Student: The target is an ABM domain-containing protein from Phaeobacter: MTHTPEKEAVIVTVKAVPSLFDELAAATQAMMPETREFPGCIEAHLLLAPEREEMVIFQIWESSEAQSAYLTWRAERGDFERLGELIHDEQIFRTYTLG

The starting nanobody, numbered sequentially along its chain, is: QVQLQESGGGLVQPGGSLRLSCAASGFTFSDYPISWVRQAPGEGREWVSYISSSGTYTYYADSVKGRFTIARDNVKNTLYLLMDSLKSDDTAVYYCARVDLPDRRYIFKKSKIVWGQGTQVTVSS

The predicted pose of the binder on its target:
């Protein structure tokens, strides 16, 4: 059976540890060029709300498989662990199929 | 328990070829994507290649693209790395790795990584 991949949108909402928002934003911004170049990444955007120490990562991937490969790549590098030191609470991670 | 065992490393001349194997046991191999990662003397670990659980999607670091091929046999529970046109810069211990991606609520927590013990590849100049 042939599976036709559906594009996948990813919304990740995070809160910074108090007083570390600028560090979190800078570290995440530095990662964005590599994210945009990872195979299957269609779009990647960083949305900032410094007044509530909140950041949103918004991405569009050509398939859920491409997104999974990206997550694995980041995890193997330790990138998520490094960001996790700057994040205060549990993040909200949601995926969507594009309509 | 969950185990990954690499083999096939050795000494090879520049321009040569090797095939690495990674035997998996203790888990349902076909449910997991697997990667190759290498570590050269005095350096950090460098991601080399990734293959999806089905084998449909493969990705490579720029440094190995066009020279290395990742493959898997889900019947034999074995991962492969076919290395061609080897260079001295490819000298490293090569590991296979299974990354357990966390629950969505914990994506930024430390990922659980199952590593093999590694196999040495030496490309002598």
């Amino acid at each position: 059976m042939t599976h036709t991949p559906e594009k996948e949108a990813v919304i990740v909402t995070v809160k910074a540890v108090p007083s570390l928002f600028d560090e979190l934003a800078a570290a995440t911004q530095a990662m964005m060029p590599e994210t945009r170049e990872f195979p299957g990444c269609i779009e990647a955007h960083l949305l900032l709300a410094p007044e509530r120490e909140e950041m949103v990562i918004f991405q569009i991937w050509e398939s859920s498989e491409a997104q999974s490969a990206y997550l694995t790549w980041r995890a193997e590098r330790g990138d998520f662990e490094r960001l996790g030191e700057l994040i205060h609470d549990e993040q909200i991670f949601r995926t969507y199929t594009l309509g | 328990q969950v185990q990954l065992q690499e083999s096939g490393g050795g000494l090879v001349q520049p321009g040569g070829s090797l095939r690495l194997s990674c035997a998996a046991s203790g888990f349902t191999f076909s449910d997991y994507p697997i990667s190759w990662v290498r570590q050269a003397p005095g350096e950090g670990r460098e991601w080399v290649s990734y293959i999806s659980s089905s084998g449909t999607y493969t990705y490579y670091a720029d440094s190995v693209k066009g020279r290395f091929t990742i493959a898997r046999d889900n019947v034999k529970n074995t991962l492969y790395l076919l290395m061609d046109s080897l260079k001295s810069d490819d000298t490293a211990v090569y590991y296979c790795a299974r990354v357990d991606l966390p629950d969505r609520r914990y994506i930024f927590k430390k990922s659980k990584i199952v590593w093999g013990q590694g196999t040495q590849v030496t490309v002598s100049s």

Where do they meet?

Tutor: On target helices and neighbouring strands. The binder's CDR1 and CDR2 lie along target Glu65 to Glu76, while CDR3 sets Phe108 among target Val12, Val14, Phe80, Leu83 and Ile87. All structures and binding effects here are computed, not measured.

Student: What happens to affinity when p.Ile107Phe + p.Phe108Met enters the binder?

Tutor: Predicted affinity holds steady, so the start remains the working design. In CDR3, Met108 loses target Val12 and Phe80, but Phe107 picks up both, suggesting that one ring covers for the other.

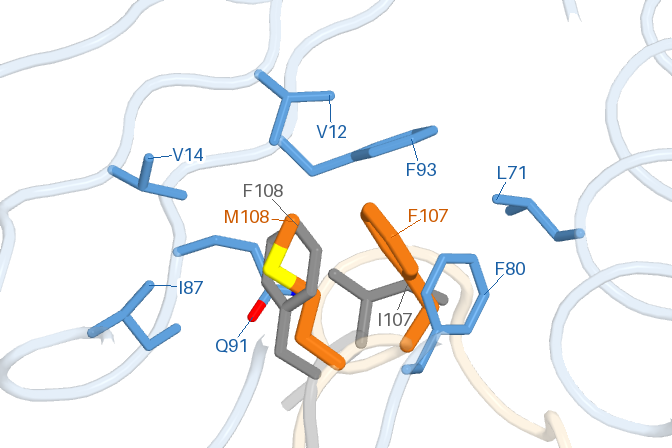
p.Ile107Phe + p.Phe108Met near target Val12 and Phe80, with old side chains gray, new ones orange and target residues blue. These views use one predicted model apiece and draw its polar contacts as dashes; the discussion ignores those that don't recur across predictions.

Student: What verdict would you give p.Arg104Leu + p.Ile107Leu + p.Ser111Pro?

Tutor: Neutral; modelled binding is flat, and nothing is kept. Binder position 104 loses a backbone hydrogen bond to target Gln91. Leu107 trades target Phe93 for Leu71, Phe80 and Gln91, and Pro111 meets target Ala75 and Glu81, perhaps compensating.

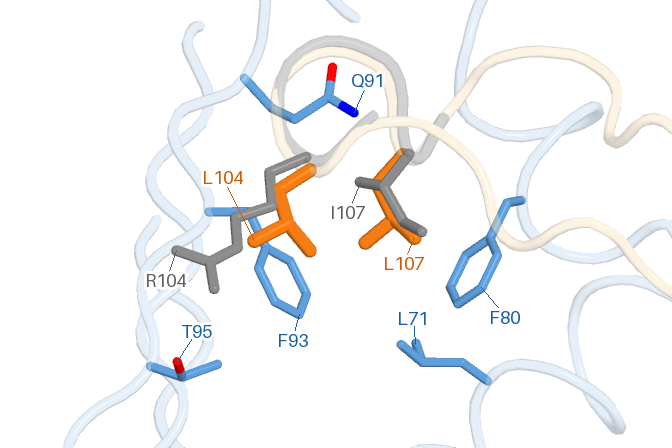
p.Arg104Leu + p.Ile107Leu near target Leu71, Phe80 and Phe93.

Student: Can p.Val99Lys + p.Arg104Trp be regarded as beneficial?

Tutor: No, it is predicted to be detrimental, and no reliable pose emerges. In CDR3, a charge replaces valine against target Thr72 and Glu76, and a bulky ring arrives beside target Phe93. Either might fit poorly.

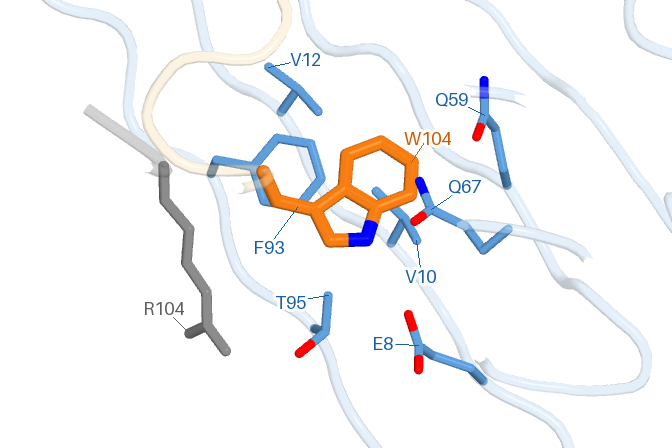
p.Arg104Trp, overlaid on the earlier pose, near target Gln67 and Phe93.

Student: Would p.Ser35Asn + p.Thr56Ser be a gain or a loss?

Tutor: A predicted gain, and it becomes the working design. In CDR1, the longer Asn35 hydrogen-bonds to target Thr72 instead of Glu76, while binder Arg105 gains a backbone-to-backbone bond with target Gln91. CDR2 position 56 makes no lasting contact either way, but neither change is tested alone.

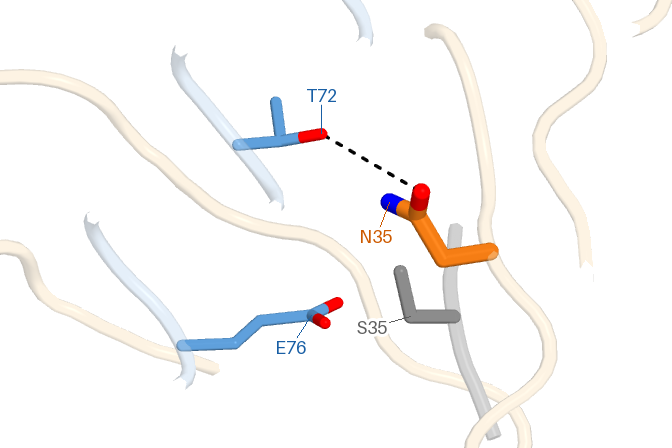
p.Ser35Asn near target Thr72 and Glu76.

Student: How would you describe the impact of p.Asn35Ser + p.Ile107Leu?

Tutor: Negligible, by prediction, so neither is kept. Ser35 gives up the bond to target Thr72, while Leu107 touches target Phe93 as well as Phe80. The effects may cancel.

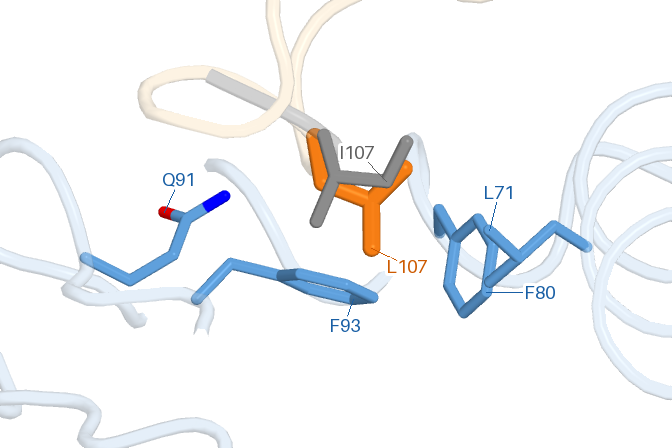
p.Ile107Leu near target Phe80 and Phe93.

Student: What happens with p.Tyr57Asn + p.Phe108Asn + p.Ile113His?

Tutor: Computed affinity falls sharply, leaving the pose uncertain. In the working design, Tyr57 rests on target Pro5 and Glu65, and Ile113 on target Glu76. Putting polar Asn108 into the target's hydrophobic patch is one plausible cause.

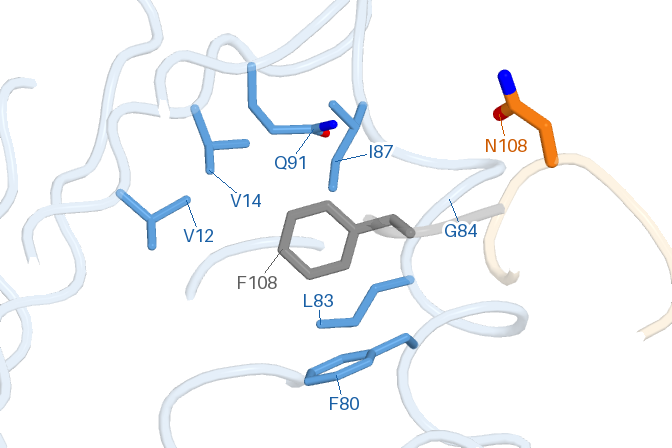
p.Phe108Asn, overlaid on the earlier pose, near target Phe80, Leu83 and Ile87.

Student: Your verdict on p.Tyr59Phe + p.Val99Met + p.Arg105Ala?

Tutor: Very unfavourable; predicted binding drops, with no dependable structure. In CDR2, Tyr59 hydrogen-bonds to target Glu62, Ser63 and the Ala66 backbone, and phenylalanine lacks the necessary hydroxyl. The CDR3 changes, beside target Thr72 and Gln91, may also contribute.

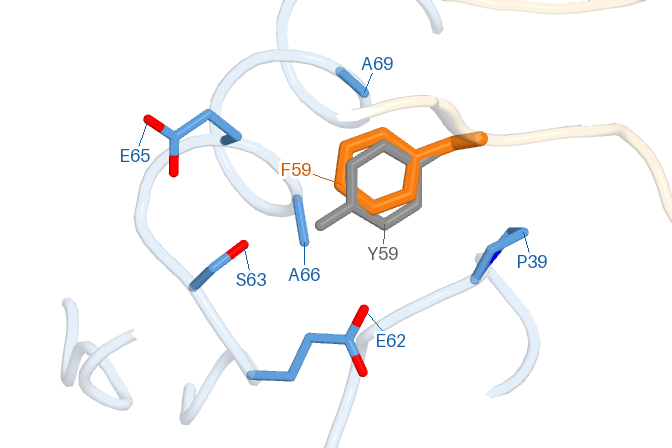
p.Tyr59Phe, overlaid on the earlier pose, near target Glu62, Ser63 and Ala66.

Student: Is p.Leu101Val + p.Arg105Ser + p.Phe108Arg beneficial?

Tutor: No, it is modelled as severely detrimental. The new contacts are unresolved, but Arg108 would bring charge into the hydrophobic patch, and Val101 may fall short of target Leu71 and Thr72.

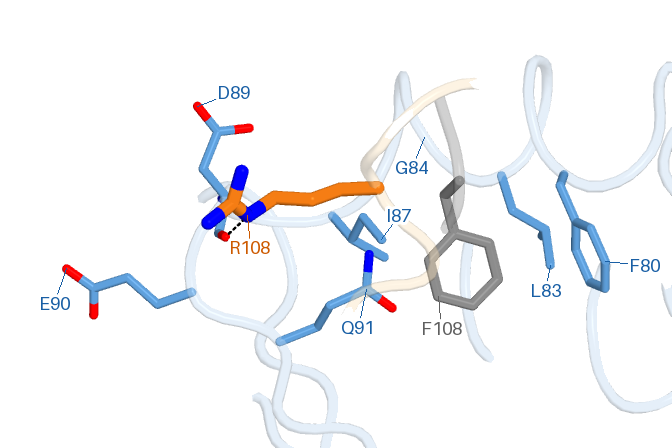
p.Phe108Arg near target Phe80, Leu83 and Ile87.

Student: Is p.Arg104Ile + p.Ser111Met + p.Ile113Arg a gain or a loss?

Tutor: A predicted loss. The original CDR3 residues touch target Phe93, Ala75 (lightly) and Glu76, respectively. Without a trustworthy new pose, contacts cannot explain the result.

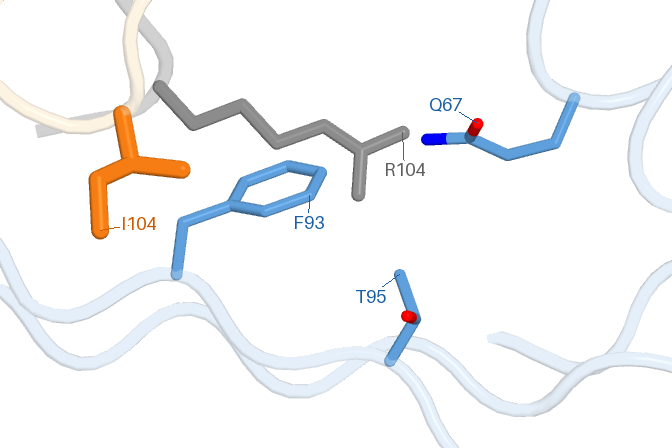
p.Arg104Ile near target Gln67, Phe93 and Thr95.

Student: What is the impact of p.Leu101Ile + p.Arg104His + p.Phe108Ile?

Tutor: Strongly negative, the predictions say, with no settled placement. Binder positions 101 and 108 stay hydrophobic, so shape may matter against target Leu71 and Phe80, although His104 also replaces a contact with target Phe93.

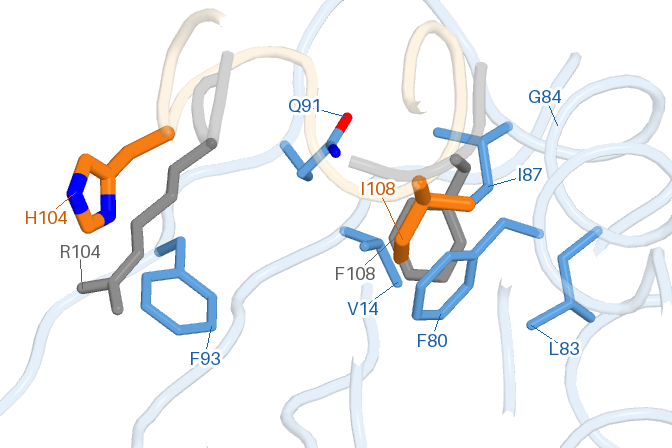
p.Arg104His + p.Phe108Ile near target Phe80, Ile87 and Phe93.

Student: What happens to affinity with p.Pro102Ser + p.Ile107Leu?

Tutor: Predicted affinity falls. Leu107 again adds target Phe93, and CDR3 position 102 has no stable contact before or after, so the contacts leave this drop unexplained.

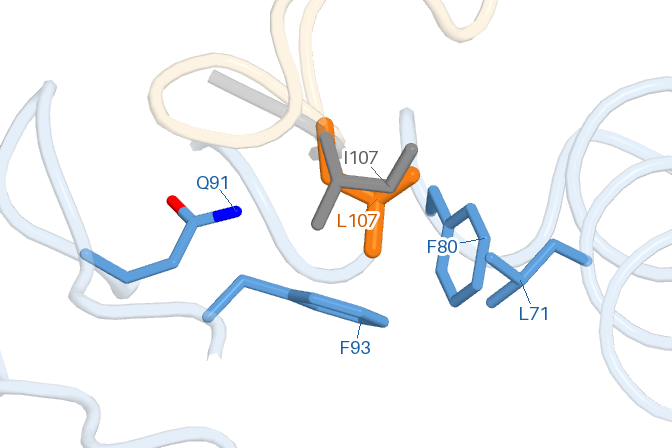
p.Ile107Leu near target Leu71, Phe80 and Phe93.

Student: How would you judge p.Tyr50Thr + p.Arg104Ala + p.Ser111Asp?

Tutor: Very unfavourable; computed binding goes down and the pose is unclear. Shorter side chains probably sacrifice CDR2 packing on target Ser68 and Ala69 and CDR3 packing on target Phe93. Asp111 also adds negative charge near an acidic surface.

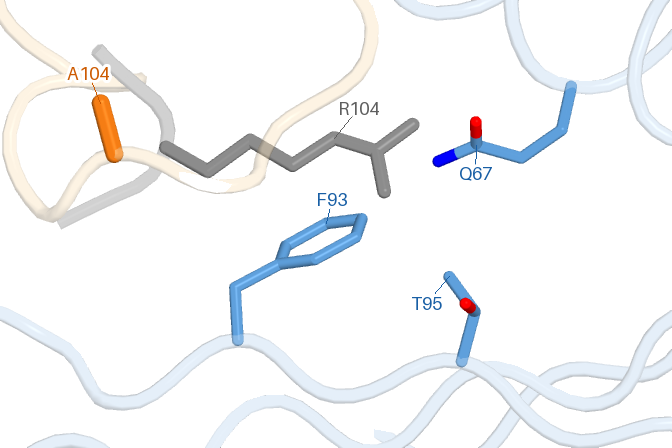
p.Arg104Ala near target Gln67 and Phe93.

Student: Does p.Tyr50Arg + p.Ile107Arg + p.Phe108Leu benefit binding?

Tutor: No, it is predicted to be highly detrimental, and gives no credible pose. Arginines replace residues lying against target Ala69 and Phe80, where burying charge would be costly, and binder position 108 loses its ring.

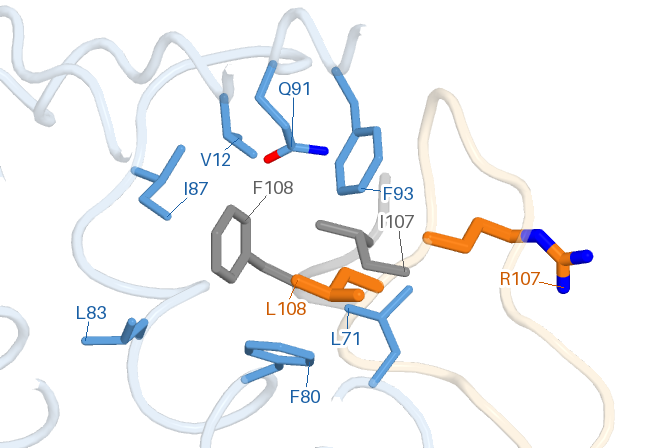
p.Ile107Arg + p.Phe108Leu, overlaid on the earlier pose, near target Leu71 and Phe80.

Student: Gain or loss for p.Tyr57Phe + p.Lys110Leu?

Tutor: A large predicted loss, with the geometry undetermined. The binder loses a hydroxyl near target Glu65 and a positive charge near target Glu81. Both groups plausibly suit those acidic neighbours.

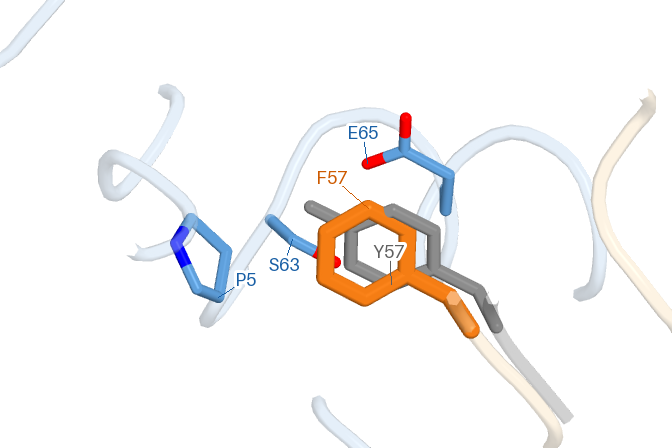
p.Tyr57Phe near target Pro5, Ser63 and Glu65.

Student: How would you describe p.Asn35Ser + p.Pro102Ser + p.Ile107Leu?

Tutor: Strongly positive in the predictions, and it becomes the working design. Ser35 bonds to target Glu76 instead of Thr72, Leu107 adds target Phe93, and binder Lys109 gains a hydrogen bond to the target's Ile87 backbone. Earlier rounds pair Leu107 with each serine separately without a gain, so the changes appear to depend on one another. Perhaps removing proline lets CDR3 adjust in a way that helps only alongside Ser35.

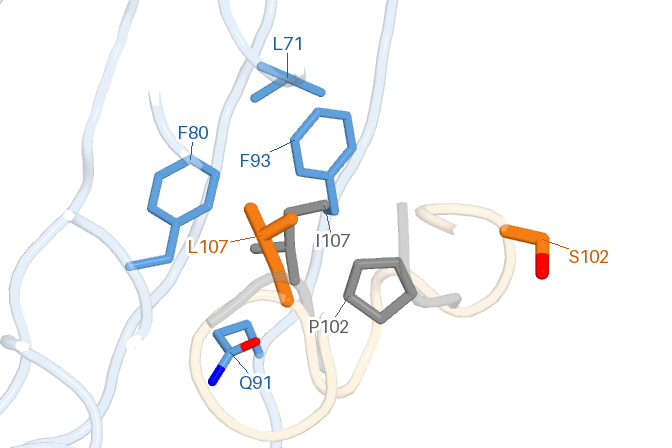
p.Pro102Ser + p.Ile107Leu with target Phe80, Gln91 and Phe93.

Student: What happens with p.Ala97Tyr + p.Leu101Val + p.Leu107Phe?

Tutor: Expected affinity falls steeply, and no clear pose forms. In CDR3, tyrosine may crowd the spot where Ala97 grazes target Glu76. Both leucines, which rest on target Leu71, Phe80 and Phe93 between them, are also replaced.

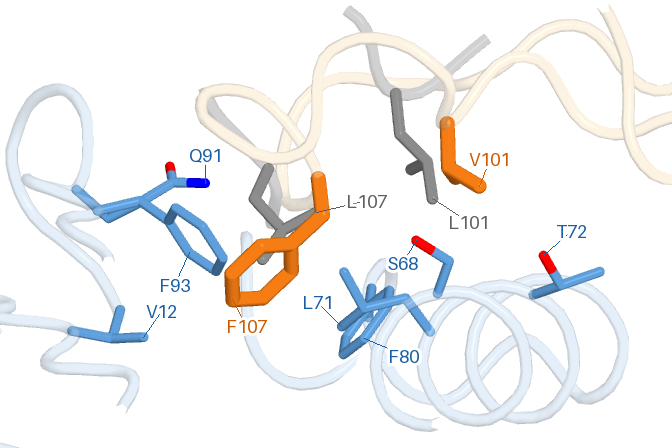
p.Leu101Val + p.Leu107Phe near target Leu71, Phe80 and Phe93.

Student: Your verdict on p.Ser35Lys + p.Tyr50Thr + p.Arg105Tyr?

Tutor: Very unfavourable for modelled binding, with no reliable arrangement. Despite its complementary charge, lysine may be too long to replace serine's bond to target Glu76. The other changes disturb residues touching target Ala69, Thr72 and Glu90.

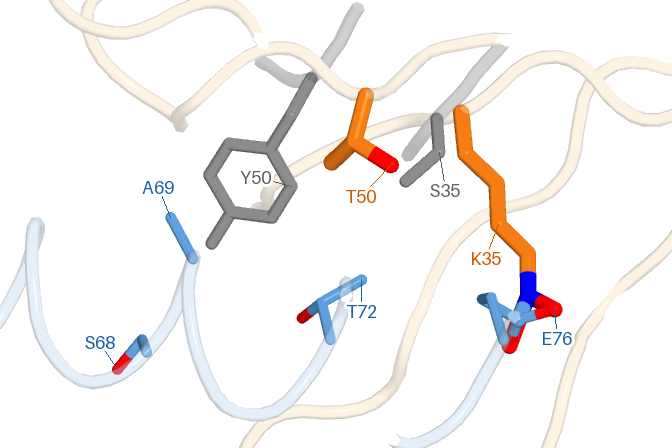
p.Ser35Lys + p.Tyr50Thr near target Ala69, Thr72 and Glu76.

Student: Can p.Tyr50Thr + p.Tyr57Lys + p.Phe108Leu be called beneficial?

Tutor: No, it is computed to be very detrimental. Thr50 only brushes target Ala69 and Thr72. Lys57 swaps packing on target Glu65 and Ala66 for a salt bridge to Glu62. Leu108 gains backbone hydrogen bonds but loses target Val14, Leu83 and Ile87. The new polar links apparently cannot repay the lost packing.

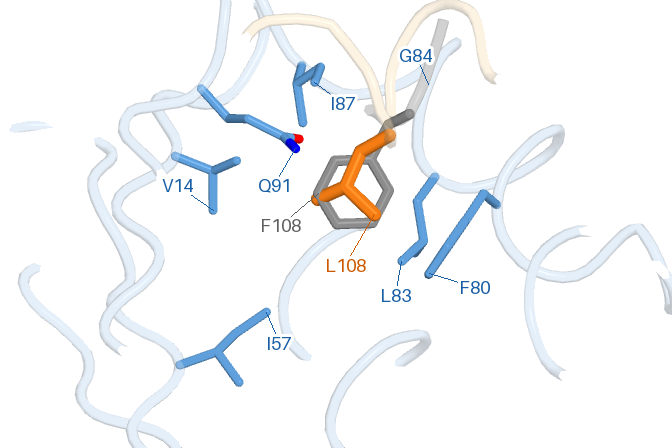
p.Phe108Leu near target Val14, Phe80 and Ile87.

Student: Would p.Tyr50Pro + p.Tyr106Asn + p.Ser111Pro be a gain or a loss?

Tutor: A large predicted gain, and it is kept. Binder position 50 shifts from target Ala69 and Thr72 to Phe38 and Trp73, while binder Pro33 settles onto target Ser68, Ala69 and Thr72, perhaps using space freed by tyrosine. Pro111 adds packing on target Ala75 and Glu81. Asn106 loses tyrosine's contact with target Glu90, and CDR3 loses hydrogen bonds to the target backbone at Ile87 and Gln91. Better packing may outweigh those losses, but no single change can take the credit.

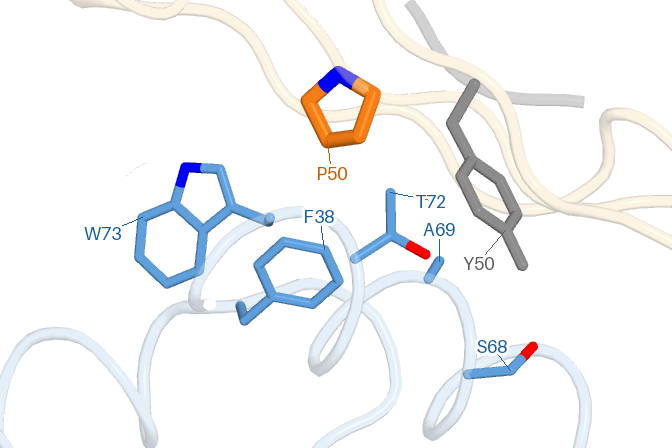
p.Tyr50Pro near target Phe38, Thr72 and Trp73.

Student: Which design ranks highest overall?

Tutor: This one, predicted to bind far better than the start: QVQLQESGGGLVQPGGSLRLSCAASGFTFSDYPISWVRQAPGEGREWVSPISSSGSYTYYADSVKGRFTIARDNVKNTLYLLMDSLKSDDTAVYYCARVDLSDRRNLFKKPKIVWGQGTQVTVSS

It carries p.Tyr50Pro + p.Thr56Ser + p.Pro102Ser + p.Tyr106Asn + p.Ile107Leu + p.Ser111Pro.

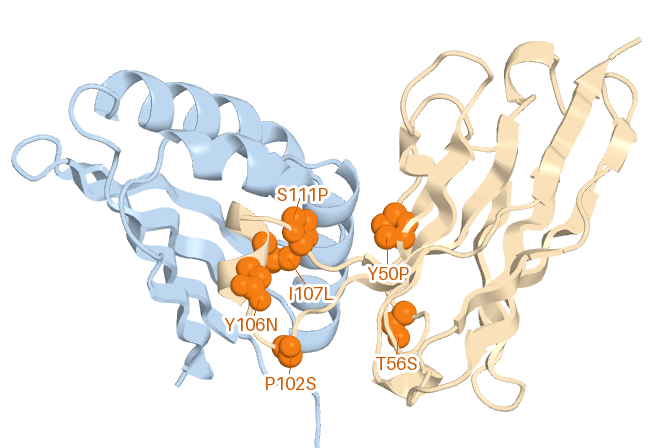
The final complex, with target pale blue, binder pale orange and side chains differing from the start as orange spheres.

Student: What does this target want from a binder?

Tutor: The predictions favor a hydrophobic CDR3 core: Phe108 against target Phe80, Leu83 and Ile87, supported by Leu101 and Leu107 around target Leu71. Along the helices they favor compact binder residues in combination, with Ser35 bonding to target Glu76 and prolines at 50 and 111. Around the edge, binder Tyr57 and Tyr59 cover target Pro39, CDR2 serines bond to target Glu65, Arg104 lies on target Phe93, and Arg105 and Lys109 pair with target Glu90.

They disfavor combinations that put polar or charged side chains at binder positions 107 or 108, remove the ring at 108 without supplying one next door, or strip the hydroxyls from Tyr57 or Tyr59. Every round combines changes, so these preferences remain inferences about residues working together.